# Mutating a minibinder against RNA polymerase subunit sigma

The target is a Flavobacteriaceae RNA polymerase subunit sigma, or possibly one domain of it: MEEIEIIYKKYVDDLYSYGLHLNFNSDLVMDAIHNVFQKLILNKDLNYRNNIKPYLLKSVRNEIIDEYKRRKKLLPIDIDNEQIPFELDINVEDLILEKEAKIHLKNKIEAVLKSLSPRQREIIYLRYTQDYEYKQIAEILQITVPACRNLILKALKHLRSNNAGNFYLFLSHHTK

The starting design is a 64-residue minibinder: MSRSKSASLVVPVVLELLAAEFPGVKADDDIAPAYEPMERFRRGEISLEEAIRLAYDELERRYG

A model of the two together, with the target as the first chain:
Amino acid sequence: MEEIEIIYKKYVDDLYSYGLHLNFNSDLVMDAIHNVFQKLILNKDLNYRNNIKPYLLKSVRNEIIDEYKRRKKLLPIDIDNEQIPFELDINVEDLILEKEAKIHLKNKIEAVLKSLSPRQREIIYLRYTQDYEYKQIAEILQITVPACRNLILKALKHLRSNNAGNFYLFLSHHTK
Amino acid sequence: MSRSKSASLVVPVVLELLAAEFPGVKADDDIAPAYEPMERFRRGEISLEEAIRLAYDELERRYG
Repeated sequence: MEEIEIIYKKYVDDLYSYGLHLNFNSDLVMDAIHNVFQKLILNKDLNYRNNIKPYLLKSVRNEIIDEYKRRKKLLPIDIDNEQIPFELDINVEDLILEKEAKIHLKNKIEAVLKSLSPRQREIIYLRYTQDYEYKQIAEILQITVPACRNLILKALKHLRSNNAGNFYLFLSHHTK
Repeated sequence: MSRSKSASLVVPVVLELLAAEFPGVKADDDIAPAYEPMERFRRGEISLEEAIRLAYDELERRYG
């Protein structure tokens, strides 16, 4: 269907980027994406209506998690979302840093992000790098909107509580 | 399009790190003096280091 091909071209890069955070194997991520679109083409199930992007991310996320469970020999009911990886790397060129500071500041920010749980990193990614609304994030993660809001607040509180004082001392030491 | 740039991820992280330096920052909007410098960074107008310095100065002026 021509409409599905247009949707694929529009979203495949976002789906791929999101999938790589869940699973580092690019071939498995692409297989998950293609499986989602193959089902759409074959079944012509267009029940996604006006929320196509969150639906696609949810569908790709589910495919990747299912593959992760198979490789780790986990049963679906045994899954704990905190056990599914979600890794973030900072692209230094996006930070517009002075060369002397860029490694130290990048490393500090990455360490802070690694102090979050995988679920906290995932929700921060969806909220801030993809600019999804709380309703869209809730659909992707299959949780309620209040639960989504609480997870974001908990992630932000974790950032503040576990890193108090260290950032100022670090900044004073590495900058003029 | 630069929608997926690390800058958008970094801003909320840095805002929470800055908030931790100032006991007077308790509510979400208490960090507001830091918004403009960090938004300039996100837009690519200034470096992250410069944004942090400007944001810290604004917060120190308000809460120091």

The site is mostly helical. On the target, I109, L113 and F167 offer a hydrophobic surface, the stretch from L88 to E98 mixes greasy and acidic side chains, and R160 supplies a positive charge. The binder lays its first helix across this site, while its third helix reaches the target's L95, L105 and Y168.

Every complex here is a computer model, and every binding outcome is predicted from such models rather than measured. Each mutant is built on the best design so far, the baseline, and compared with it.

## K5→E

The binder's K5, in the first helix, only grazes the target's D94. What does reversing its charge do?

The mutant scores above the starting design and becomes the baseline. E5 rests against the target's T129 and hydrogen bonds to Q130, while the binder's M1 gains contact with the target's L88 and D89. Better anchoring of the binder's N-terminal end is the likely benefit.

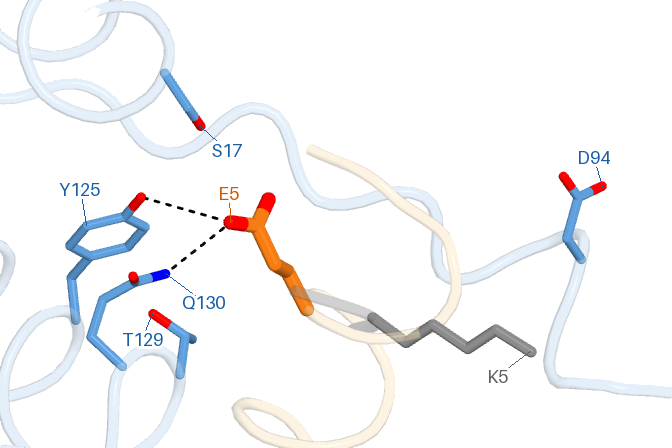
K5→E, with the old side chain in gray, the new one in orange, and target residues including D94, T129 and Q130 in blue. In every panel, a dashed line is a polar contact in that particular model; a bond that most other predictions lack is treated as absent in the text.

## E16→Q

Farther along that helix, E16 lies against the target's L156 and L159 and forms a salt bridge with R160. Does its charge matter?

The score is essentially unchanged, so the baseline stays. Glutamine keeps the same neighbors and hydrogen bonds to R160, suggesting that a neutral side chain of similar length can do the job.

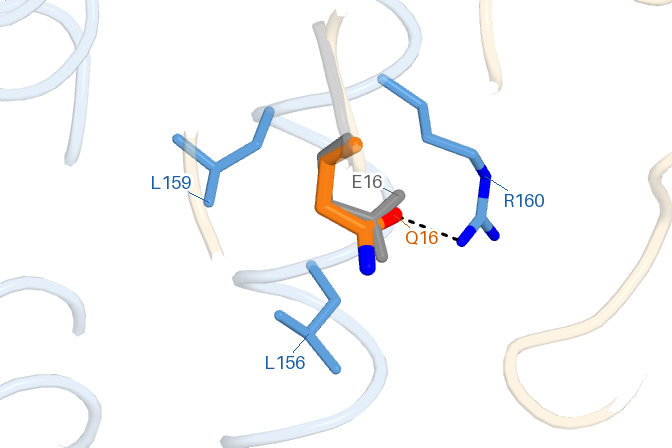
E16→Q beside the target's L156, L159 and R160.

## E5→D

The binder's E5 touches the target's T129 and hydrogen bonds to Q130. What happens with an acid one carbon shorter?

This mutant is inferior by the score, and E5 stays. Aspartate still meets T129 but loses the bond to Q130, so reach appears to matter here beyond charge alone.

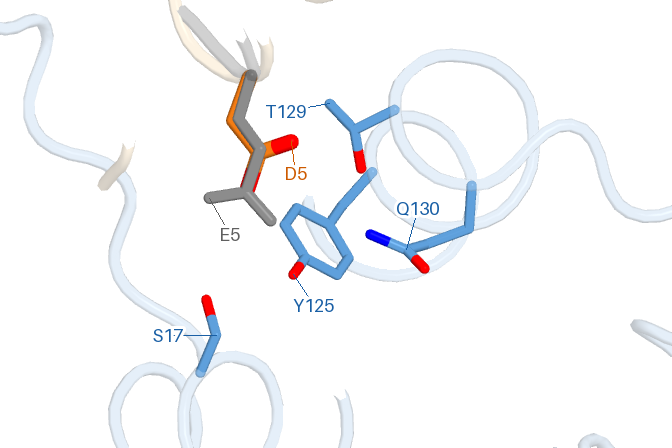
E5→D with the target's Y125, T129 and Q130.

## A7→L

A7, in the binder's first helix, makes only faint contact with the target's L95. How does a larger hydrophobic residue fare?

It scores below the baseline and is dropped. Leucine makes no more of L95 than alanine does, and the binder's R3 and V10 lose their contacts with it. The bulk may disturb nearby packing while adding little of its own.

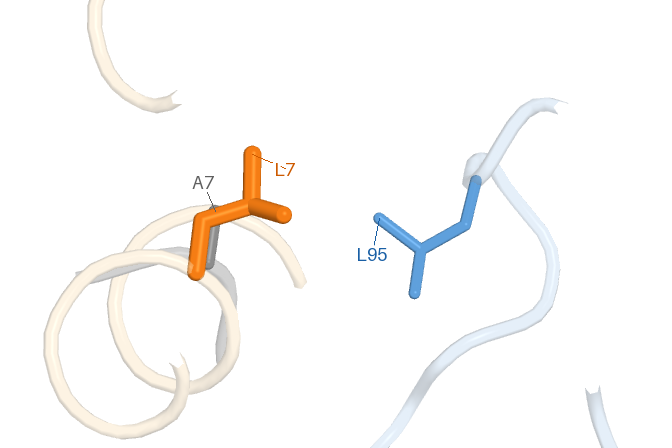
A7→L next to the target's L95.

## S8→R

The binder's neighboring S8 just brushes the target's Y128 and T129. Does a long, positively charged side chain change anything?

The two designs score about level, and S8 remains. Arginine settles against T129 and hydrogen bonds to its backbone, but the cost of holding such a flexible side chain still may cancel the gain.

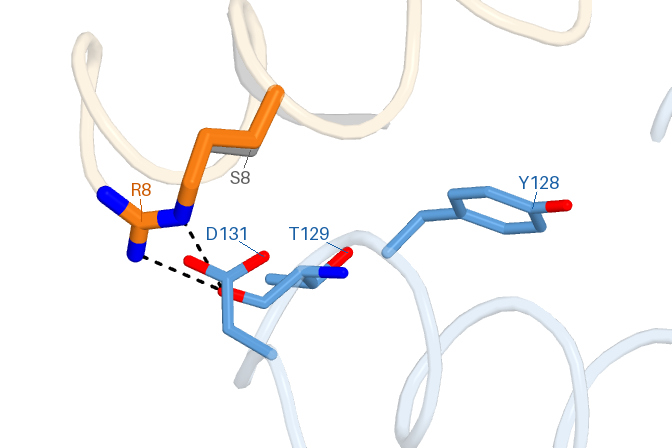
S8→R near the target's Y128, T129 and D131.

## L48→F and E49→N

In the binder's third helix, L48 sits against the target's L95 and I96. The binder's E49 touches the target's I96 and E98 and hydrogen bonds to the backbone of L97 and E98. What comes of replacing both?

The pair scores below the baseline and is set aside. F48 contacts the target's L95, L97 and L105, while N49 gives up the backbone bonds and meets the target's T175. Neither touches I96 now. Either mutation could be responsible, since neither is tested alone.

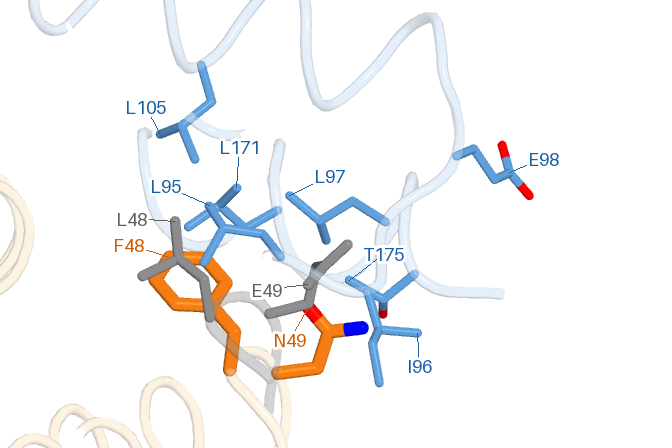
L48→F and E49→N among the target's L95, I96, L97, E98, L105 and T175.

## S6→D

Back in the first helix, S6 hydrogen bonds to the backbone of the target's N91, in a loop. How does aspartate compare?

It scores far below the baseline, which keeps its serine. The bond to N91 survives, but the binder's M1 loses the target's D89, and its L9 loses the target's L113. A plausible cause is the new negative charge beside a stretch of target that already carries D89 and D94.

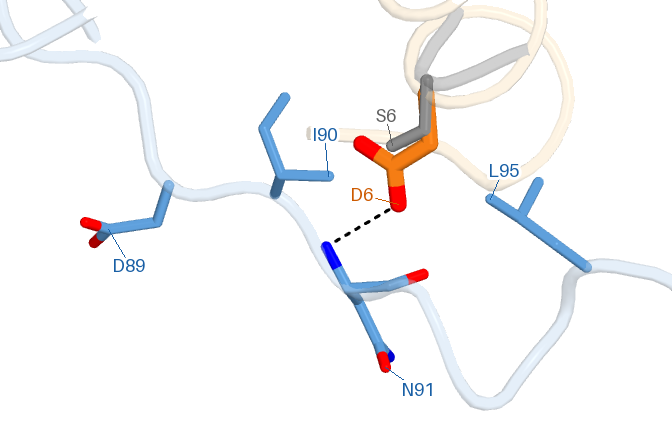
S6→D beside the target's D89, I90, N91 and L95.

## P12→V and E16→Q

P12 sits midway along the binder's first helix against the target's Y128, and E16 pairs with the target's R160. What if valine at 12 accompanies glutamine at 16?

The double mutant is superior by the score, and both mutations enter the baseline. V12 still contacts Y128, while Q16 lies against the target's L156, L159 and R160 without the salt bridge. Because E16→Q alone makes little difference, valine probably supplies the gain. Unlike proline, it can donate a backbone hydrogen bond, which may steady the helix.

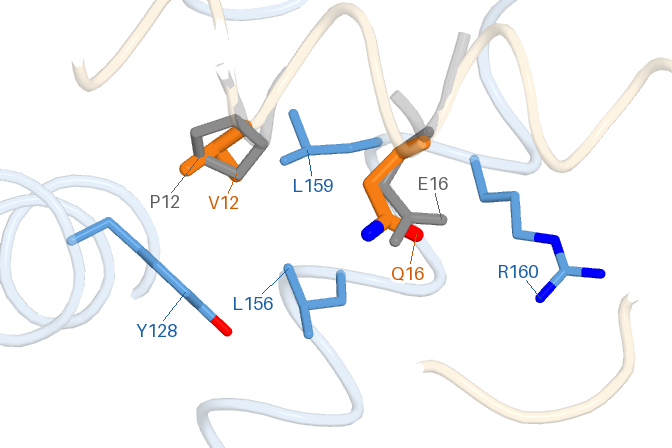
P12→V and E16→Q with the target's Y128, L156, L159 and R160.

## S6→N

In this baseline, the binder's S6 touches the target's I90 and bonds to the backbone of N91. What does asparagine do there?

It roughly ties, so serine stays. N6 keeps both interactions and also leans on N91. Asparagine is about the size of aspartate, which strengthens the inference that charge is the trouble with S6→D.

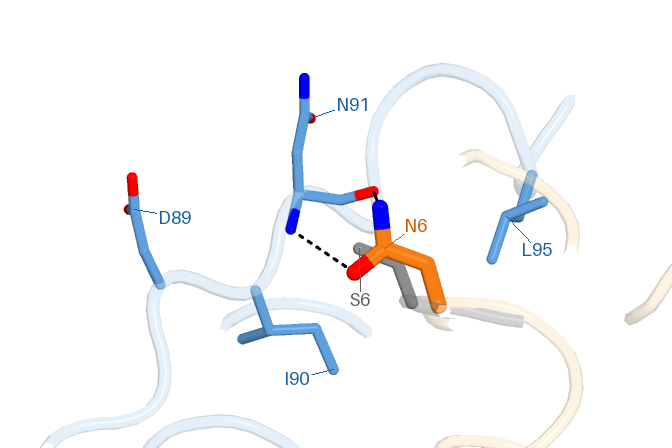
S6→N alongside the target's D89, I90, N91 and L95.

## Q16→A

The binder's Q16 stretches across the target's L156, L159 and R160. What follows from trimming it to a methyl group?

The mutant is far inferior by the score and is discarded. Of those neighbors, alanine reaches only L159. With glutamate and glutamine performing alike, this position seems to depend on having enough length to cover the patch.

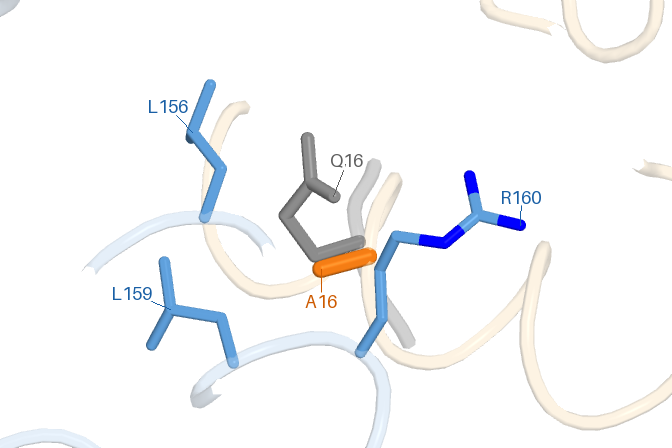
Q16→A facing the target's L156, L159 and R160.

## Q16→A and E49→F

Here the same trim, opposite the target's L156, L159 and R160, joins a mutation of the binder's E49, which bonds to the target's backbone close to the like-charged E98. How does the combination do?

It scores below the baseline, and neither mutation is kept. A16 again misses L156, while F49 trades the backbone bonds for contact with the target's E98, A101, L105 and T175. The drop is smaller than with Q16→A alone, so the ring's packing may partly compensate.

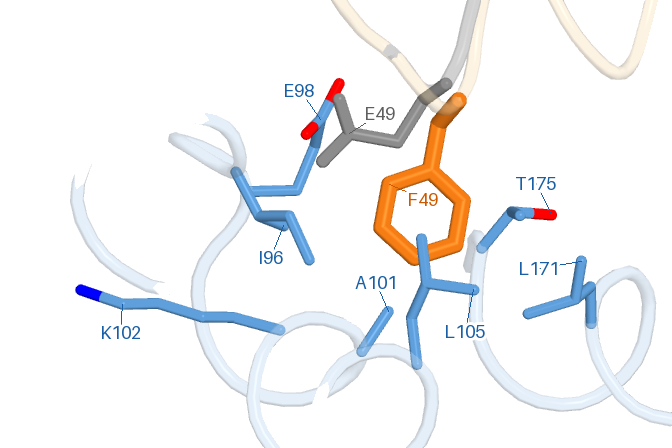
E49→F among the target's E98, A101, L105 and T175.

## E49→Y

The binder's E49 touches the target's I96 as well as bonding to the backbone of L97 and E98. What does an aromatic residue do here with Q16 in place?

The score hardly moves, and the baseline stands. Tyrosine lies against the target's E98, A101 and H174 and hydrogen bonds to the H174 backbone, apparently an even exchange for glutamate's interactions.

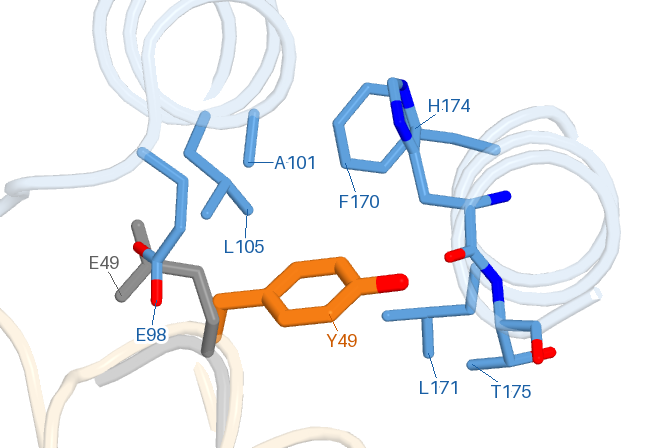
E49→Y with the target's E98, A101 and H174.

## E49→H

And what if histidine's smaller ring replaces E49 and its bonds to the target's L97 and E98?

This mutant is on a par with the baseline too, so E49 stays. Histidine contacts the target's K102 and L171 and hydrogen bonds to T175. Position 49 seems able to find different partners for different side chains.

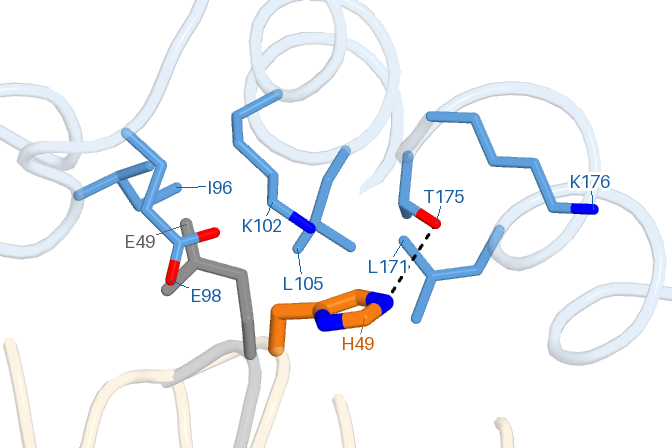
E49→H near the target's E98, K102, L171 and T175.

## A20→G

Near the end of the binder's first helix, A20 rests on the target's R160. What is the effect of removing its methyl group?

Glycine scores above the baseline and is carried forward. It only skims the target's R160 and A164, while the binder's L18 gains contact with the target's Y168. The local contacts do not explain the gain, though glycine may let the helix end settle differently.

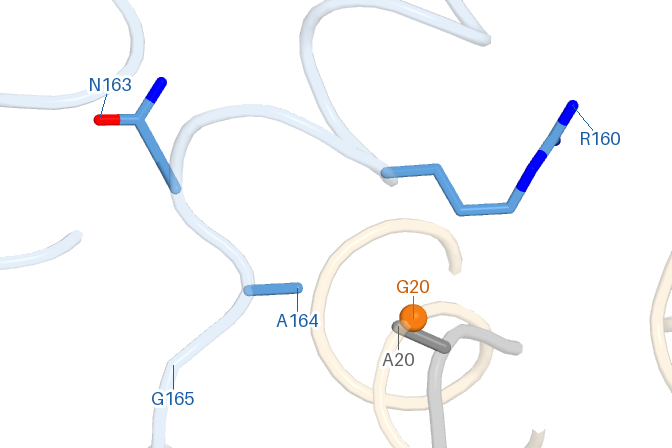
A20→G beside the target's R160, N163, A164 and G165.

## A7→R

The binder's A7 now sits against the target's L95, with the acidic D94 next door. How does arginine fare?

It comes out about even, leaving alanine in place. R7 forms a salt bridge with D94, but both it and the binder's V10 lose contact with L95. The charge pairing may offset lost packing, a compensation that leucine cannot offer.

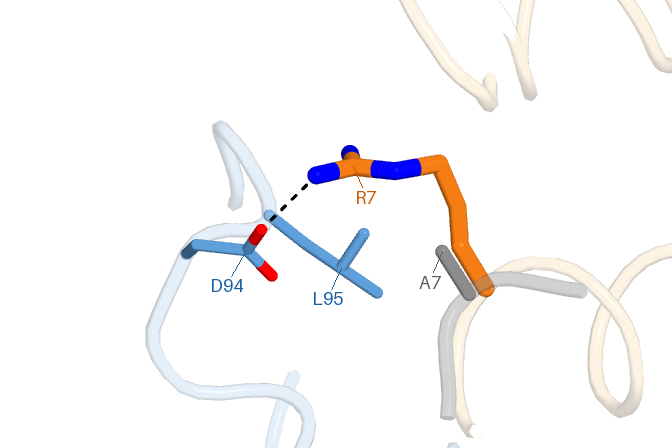
A7→R with the target's D94 and L95.

## M1→L

At the binder's N-terminus, M1 nestles among the target's H21, L88, D89 and I90, and its backbone hydrogen bonds to D89. What changes with a branched side chain?

Leucine is inferior by the score, so methionine stays. It keeps those neighbors and adds the target's Y125, but the backbone bond disappears, and the binder's A7 and V10 lose the target's L95. Fitting the branch may shift the first helix.

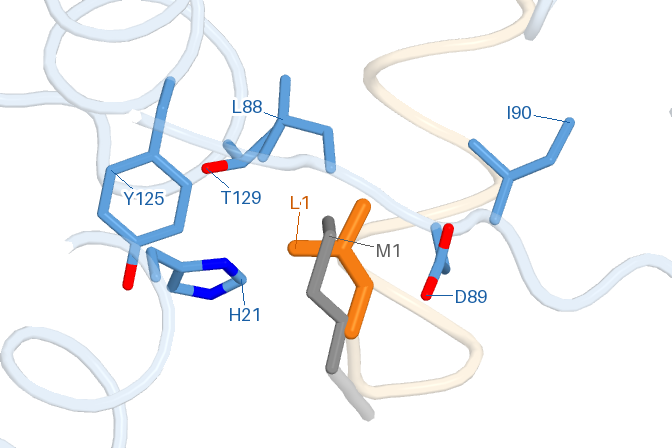
M1→L among the target's H21, L88, D89, I90 and Y125.

## I52→L

In the binder's third helix, I52 contacts the target's L105, F167, Y168 and L171. Does it matter where the side chain branches?

The mutant scores below the baseline and is not kept. Leucine retains only L171, and the binder's L18 loses F167. As the two side chains are isomers, shape is the likely difference.

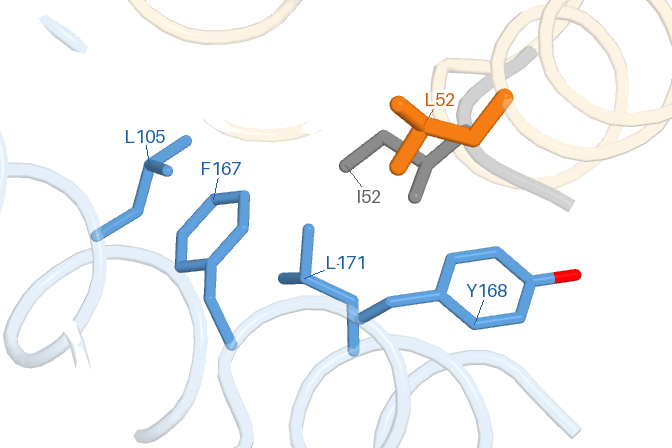
I52→L with the target's L105, F167, Y168 and L171.

## The final design

The best design carries K5→E, P12→V, E16→Q and A20→G. It scores far above the start, and its interface is predicted with confidence.

Its sequence is: MSRSESASLVVVVVLQLLAGEFPGVKADDDIAPAYEPMERFRRGEISLEEAIRLAYDELERRYG

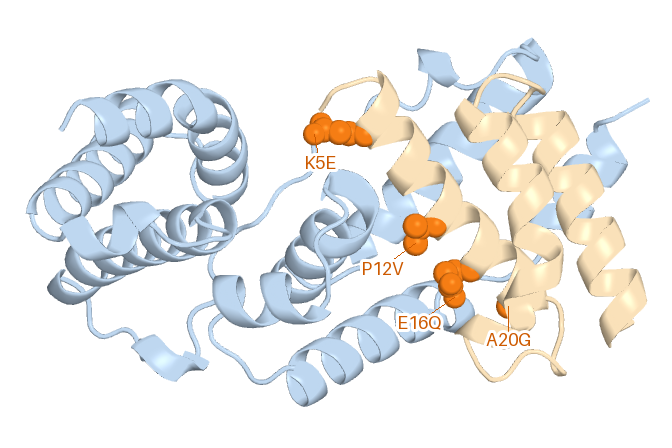
The whole final complex, with the target in pale blue, the binder in pale orange and the side chains that differ from the start as orange spheres.

## What this target wants from a binder

The predictions favor a hydrophobic helix face, here L9, V10, V13, V14, L17 and L18, laid across the target's I90, L95, I109, L113 and F167, although none of these binder positions is tested by mutation. Beside that face, they prefer isoleucine at binder position 52 and methionine at 1, each over leucine.

Binder position 5 does best with glutamate, which reaches the target's Q130, and position 16 with glutamate or glutamine, long enough to span the target's L156, L159 and R160. Position 6 suits a neutral polar residue that bonds to the target's N91 backbone. Glycine is favored over alanine at 20, and valine probably over proline at 12. Positions 8 and 49 tolerate the single mutations tried without gaining from them.

For predicted binding, the main things to avoid are aspartate at binder position 6 and a side chain as short as alanine at 16, followed by a shorter acid at 5 and hydrophobic bulk at 7.